Biochemist: A lone histidine sits at the end of a helix in our target, an archaeal GYD domain-containing protein. The target sequence is: MLFVSTIRAMPGKFDETVRMLKHSKIPDGVEIKEFLGLFGKPDAVVVFDARSESLAAEFVSQFGSVAEVSTALAIPVKELKWTR

The starting binder is an antibody Fv, with heavy (HC) and light (LC) chains each numbered sequentially: VH: QVQLVQSGAEVKKPGSSVKVSCKASGGTFRNPSIGWVRQAPGQGLEWVGSVIPVLGVANYARKFQGRVTITADKSSNIAYMELTSLRFEDTAVYYCARGLSDPDGGTKYFGIGSLGVWGQGTTVTVSS VL: QSALTQPPSASGSPGQSVTISCTGTYNDPGELDYVSWYQQHAGKVPKLMIFEVNKRPSGVPDRFSGSKSGNTASLTVSGLQAEDEADYYCSSDDYRDDHMVFGGGTKLTVL

Structural biologist: Every structure and binding effect here comes from computation, not measurement. Residues labelled HC or LC are the binder's; the rest are the target's.

Biochemist: First come HC N31S in CDR-H1 and HC F110M in CDR-H3. The start has no reliable docking position, so their original contacts are unknown. Is predicted binding tighter, looser or the same?

Structural biologist: About the same. The docking remains uncertain, and we keep the start as the working design.

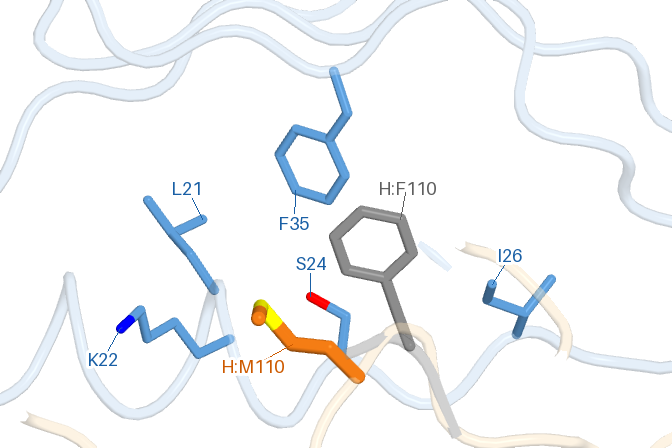
HC F110M near target Ser24, Ile26 and Phe35, with old side chains gray, new ones orange and target residues blue. Here and below, any dashes link polar atoms that lie close in one sampled model; a bond that most other predictions lack is treated as absent in the text.

Biochemist: Next, HC K108R and F110L with LC D93E in CDR-L3, again without known contacts. Better, worse or the same in the model?

Structural biologist: Much the same. These conservative substitutions yield no trustworthy placement either, and are dropped.

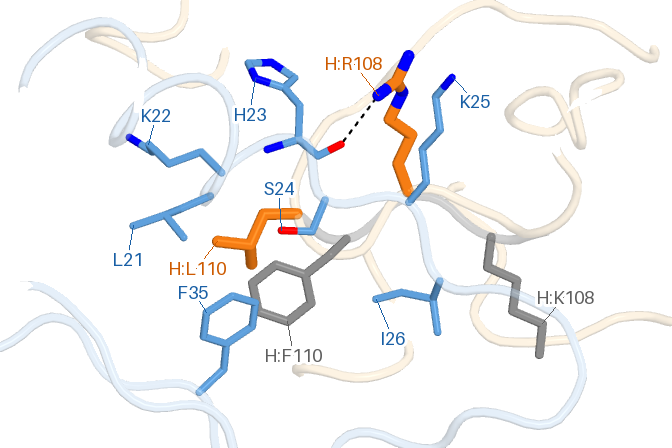
HC F110L and K108R near target Ser24, Lys25, Ile26 and Phe35.

Biochemist: Does HC P103E, in the still unplaced CDR-H3, leave predicted binding unchanged?

Structural biologist: No, it goes up, and this becomes the working design. The antibody now docks, although HC Glu103 has no consistent partner. Removing proline's backbone constraint may let the loop adopt a suitable shape.

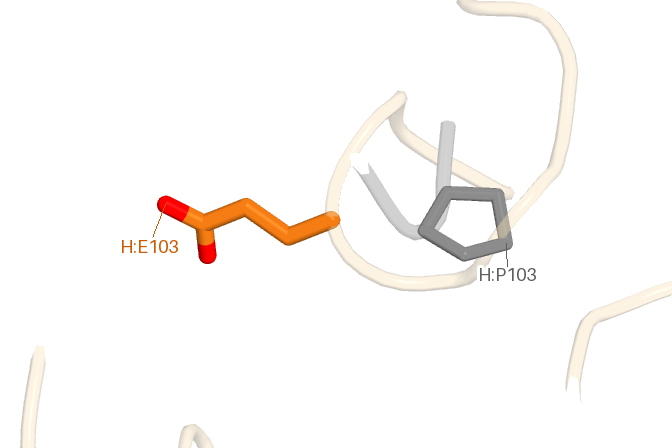
HC P103E, with the old binder overlaid on the new pose and no target residue close enough to show.

Biochemist: Now LC Y34S, E52Y and Y95W. LC Tyr34 lies against Arg19 and His23, LC Glu52 pairs with Lys25, and LC Tyr95 covers Val18 and Arg19 and hydrogen-bonds to Lys22 through backbone. Is modelled binding intact?

Structural biologist: No, it is impaired, so we discard them. LC Trp95 keeps those contacts and adds Asp15, but LC Ser34 only grazes His23, and LC Tyr52 trades the salt bridge for packing on His23. LC Asp28 also loses its bridge to Arg19. This basic patch probably prefers the acidic partners it had.

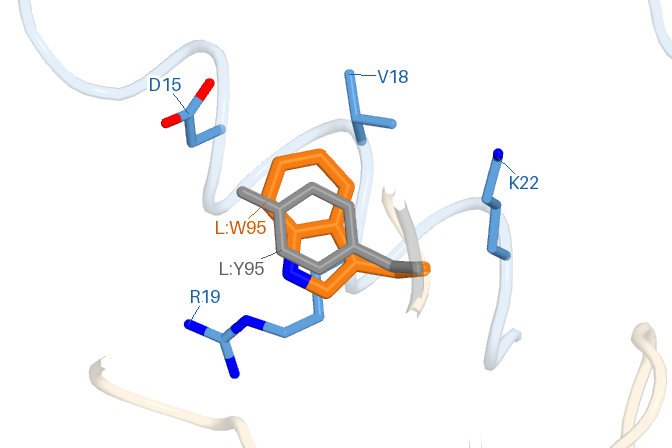
LC Y95W beside target Asp15, Val18, Arg19 and Lys22.

Biochemist: Take HC S101Y, F110L and G113S in CDR-H3. Only HC Phe110 has steady contacts, packing against Ile26, Ile32 and Phe35 with a backbone hydrogen bond to Ser24. Would these hurt the predicted grip?

Structural biologist: No, they improve it, and all are kept. HC Leu110 retains the bond but packs only on Ser24, HC Ser113 brushes His23, and HC Tyr101 finds no stable partner. The contacts don't explain the gain.

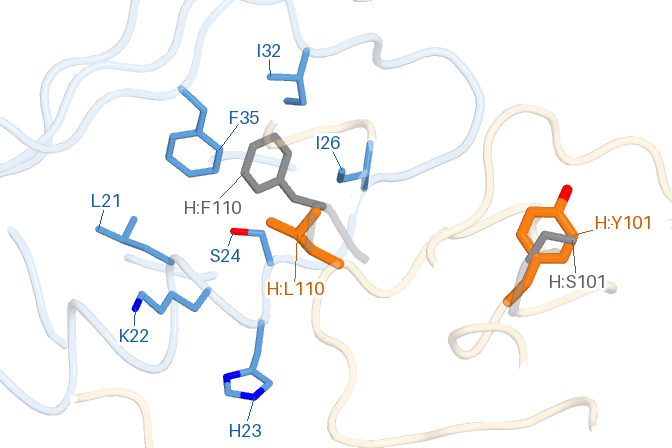
HC F110L and S101Y, with target Ser24, Ile26, Ile32 and Phe35.

Biochemist: Your predicted verdict on HC R30S in CDR-H1 and HC G56R in CDR-H2, where neither old residue holds the target?

Structural biologist: Tighter, so both stay. HC Arg56 forms a salt bridge with Glu34 on a target strand, while HC Ser30 makes no steady contact. The new charge pair is the likeliest reason, though it isn't isolated.

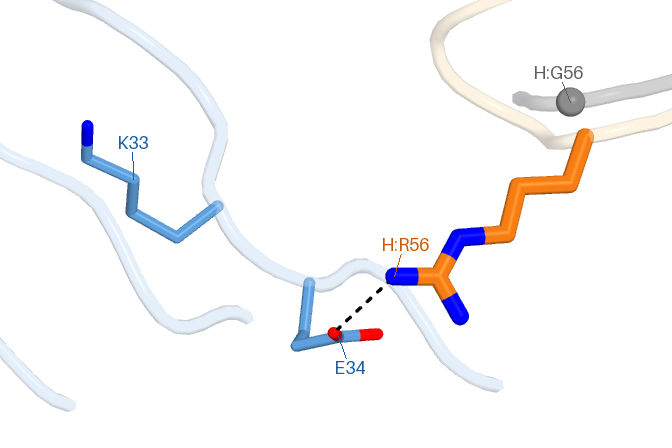
HC G56R beside target Lys33 and Glu34.

Biochemist: LC E31D in CDR-L1 and LC D97R in CDR-L3 also replace residues without steady contacts. Is the variant computed to be better, worse or the same?

Structural biologist: Better, and we adopt both. LC Asp31 makes a salt bridge with Arg19; LC Arg97 stays unengaged. Perhaps the shorter acid holds its charge in a more useful place.

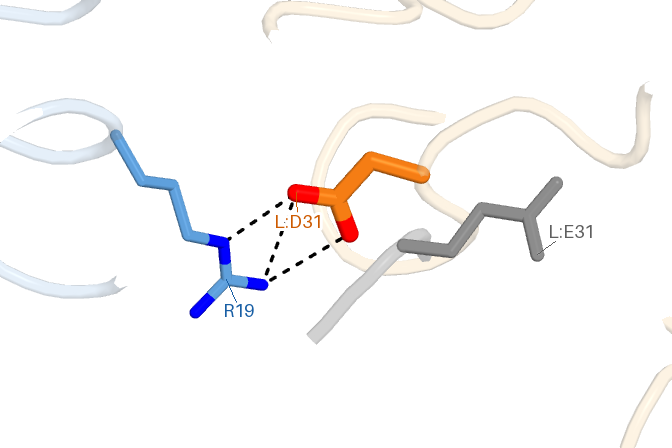
LC E31D beside target Arg19.

Biochemist: With HC P32Y and L55T, the proline has no regular partner and the leucine rests on Phe35. Is predicted binding unchanged?

Structural biologist: No, it rises, and both carry forward. HC Tyr32 has no partner either, and HC Thr55 just skims Phe35. But HC Asn31 now packs against Ile26 and Glu31 and hydrogen-bonds to the Ile32 backbone. Losing the neighboring proline may let it settle there.

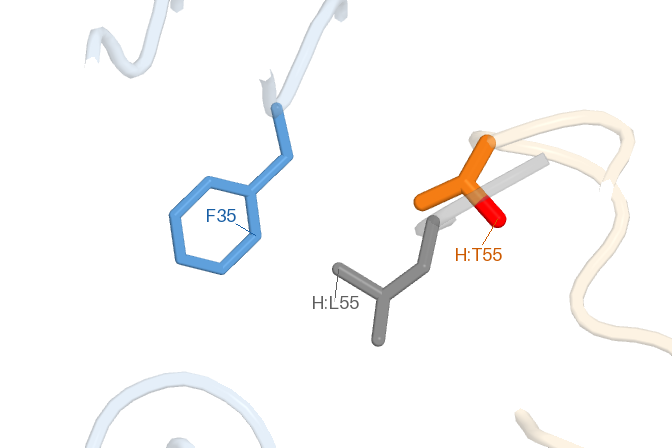
HC L55T beside target Phe35.

Biochemist: Next are HC S30N, HC R56W and LC D93S. HC Ser30 now hydrogen-bonds to Glu31, HC Arg56 pairs with Glu34, and LC Asp93 hydrogen-bonds to His23. Does binding hold up in the model?

Structural biologist: No, it weakens, and the working design stands. Both hydrogen bonds survive, but neutral HC Trp56 loses Glu34, plausibly the main cost.

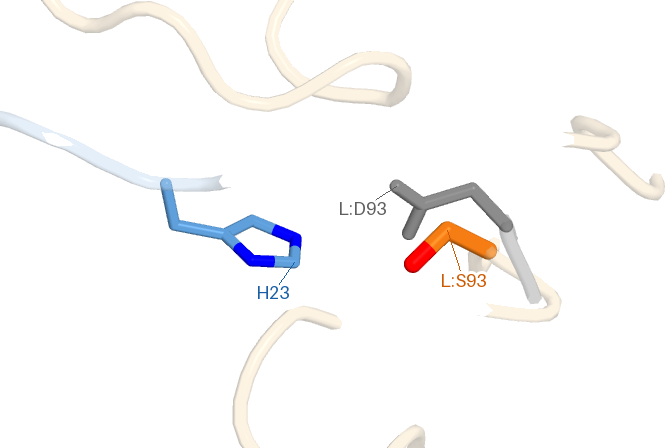
LC D93S beside target His23.

Biochemist: Consider HC N31K and Y109Q with LC Y95F and D98I. HC Asn31 holds Ile26, Glu31 and Ile32, HC Tyr109 lies on Lys25, LC Tyr95 covers Arg19 and Lys22, and LC Asp98 pairs with Lys22. Would the predicted grip suffer?

Structural biologist: Yes, severely, so none is kept. The model can no longer place the antibody confidently. Isoleucine cannot form a salt bridge, and lysine may fit the asparagine's spot poorly, but no single substitution can be blamed.

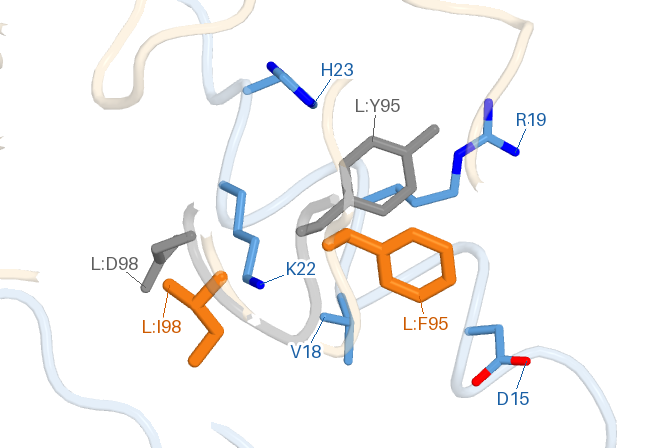
LC Y95F and D98I near target Arg19, Lys22 and His23.

Biochemist: And LC Y95P alone, replacing that ring over Arg19 and Lys22: computed to be tighter, looser or the same?

Structural biologist: About the same, so we keep the tyrosine. LC Pro95 still meets Arg19, and LC Asp98 adds packing on Lys22, possibly compensating. The aromatic ring seems dispensable.

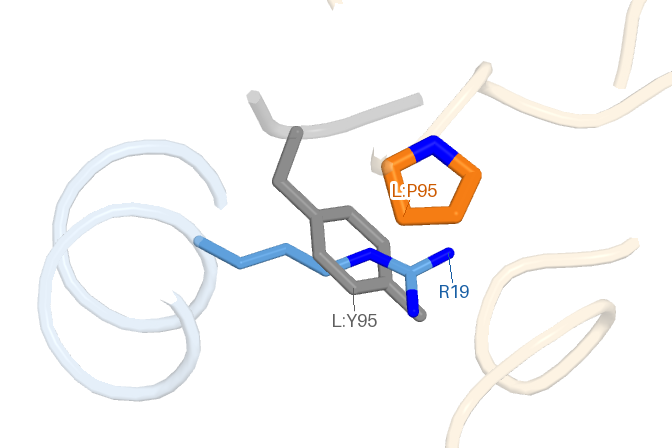
LC Y95P beside target Arg19, with the old binder overlaid on the new pose.

Biochemist: Now HC R56K with LC G30S, D93M and Y95F. The old residues respectively pair with Glu34, graze Arg19, hydrogen-bond to His23, and cover Arg19 and Lys22. How does the prediction compare?

Structural biologist: Far worse, and they are rejected. HC Lys56 misses Glu34 despite its charge, LC Met93 loses the hydrogen bond, LC Phe95 shifts to His23, and LC Ser30 still grazes Arg19. The lost polar links probably matter. Both variants containing LC Y95F fare very badly, but neither isolates it.

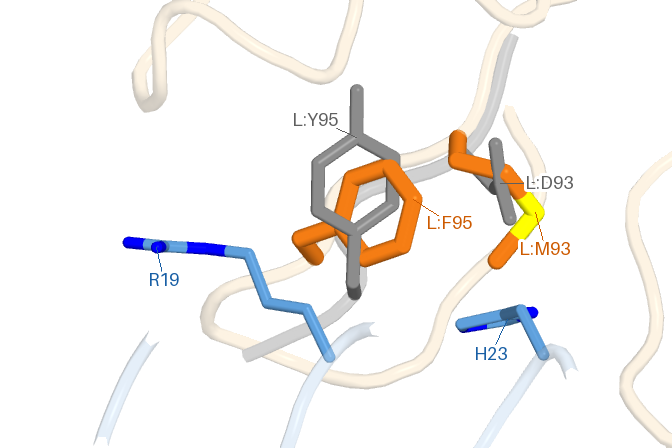
LC Y95F and D93M near target Arg19 and His23, with the old binder overlaid on the new pose.

Biochemist: Then HC N31G and Y109V with LC G30A and R96H. HC Asn31 sits on Ile26, Glu31 and Ile32, HC Tyr109 on Lys25, LC Gly30 brushes Arg19, and LC Arg96 pairs with Asp15. Is modelled binding unchanged?

Structural biologist: No, it falls, so we leave these out. HC Gly31 and LC His96 lose their partners, HC Val109 only skims Ser24, and LC Ala30 changes little. Giving up a hydrogen bond, a salt bridge and ring packing together likely explains it.

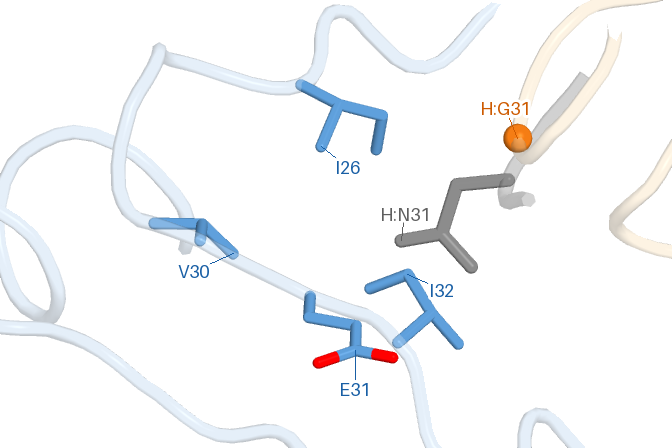
HC N31G near target Ile26, Val30, Glu31 and Ile32.

Biochemist: HC S33A, V57T and S114T with LC H99V all replace loop residues lacking steady target contacts. Is predicted binding intact?

Structural biologist: Yes, and improved, making this the working design. The new residues make no steady contacts themselves, but HC Lys108 gains packing on Ile26 and a hydrogen bond to the Val30 backbone, while LC Asp33 settles against Arg19. The effect is probably indirect, through loop shape.

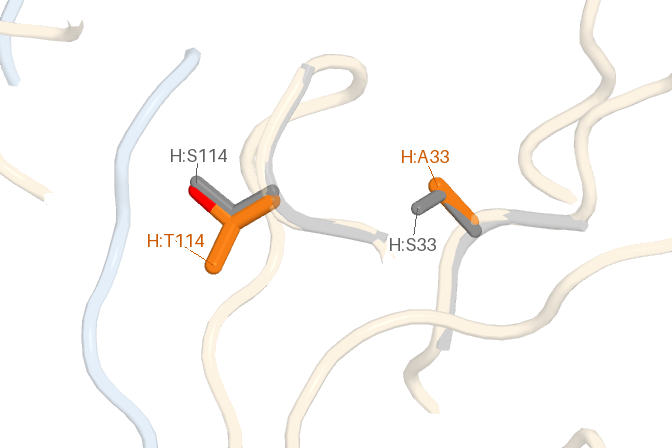
HC S33A and S114T, with no target residue close enough to show.

Biochemist: HC Gly106 makes a backbone hydrogen bond with Asp28, and LC Tyr34 lies against Arg19 and His23. Would HC G106N with LC Y34F hurt the computed grip?

Structural biologist: No, it should hold about steady, and the working design stays. Those contacts persist, suggesting neither the glycine nor the tyrosine's hydroxyl is essential, though LC Asp31 loses its bridge to Arg19 and LC Asp33 its packing there.

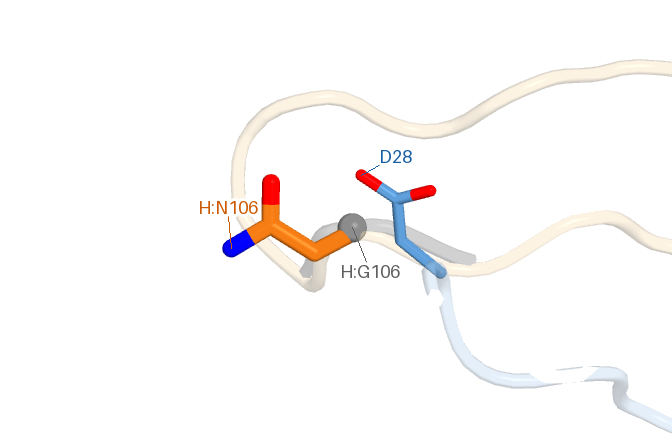
HC G106N beside target Asp28.

Biochemist: Which design is best overall?

Structural biologist: The one completed by HC S33A, V57T, S114T and LC H99V, predicted to bind far better than the start, with a confident interface: VH: QVQLVQSGAEVKKPGSSVKVSCKASGGTFSNYAIGWVRQAPGQGLEWVGSVIPVTRTANYARKFQGRVTITADKSSNIAYMELTSLRFEDTAVYYCARGLYDEDGGTKYLGISTLGVWGQGTTVTVSS VL: QSALTQPPSASGSPGQSVTISCTGTYNDPGDLDYVSWYQQHAGKVPKLMIFEVNKRPSGVPDRFSGSKSGNTASLTVSGLQAEDEADYYCSSDDYRRDVMVFGGGTKLTVL

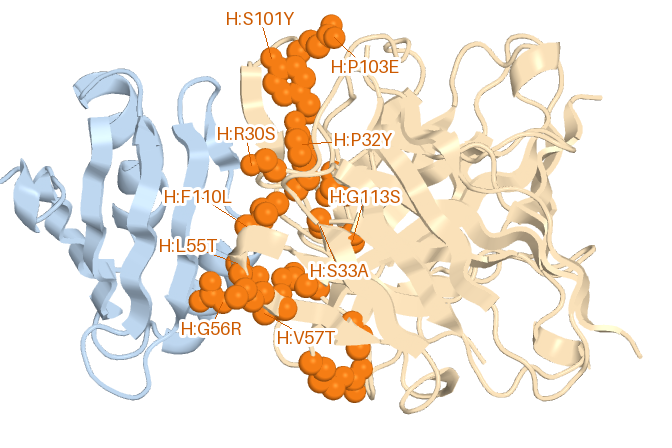
The final complex, with the target pale blue, the binder pale orange and side chains that differ from the start as orange spheres.

Biochemist: So what does this target want?

Structural biologist: Along the helix, the predictions favor complementary charges: aspartates at LC 31 and 33 for Arg19, aspartate at LC 98 for Lys22, and arginine at LC 96 for Asp15. His23 suits a hydrogen-bonding side chain at LC 93 and a ring at LC 34. Just beyond, Lys25 takes LC Glu52 and HC Tyr109.

CDR-H3 holds Ser24, Ile26 and Asp28 through backbone hydrogen bonds from HC 110, 108 and 106, with HC Leu110 also packing on Phe35. Along the strands, the models favor a small polar residue at HC 30 for Glu31, asparagine at HC 31 for the Ile32 backbone, and arginine at HC 56 for Glu34, which neither lysine nor tryptophan reaches.

They disfavor proline at HC 103, perhaps at HC 32 too, and removing several polar contacts at once. Most substitutions came in groups, so these individual preferences remain inferences.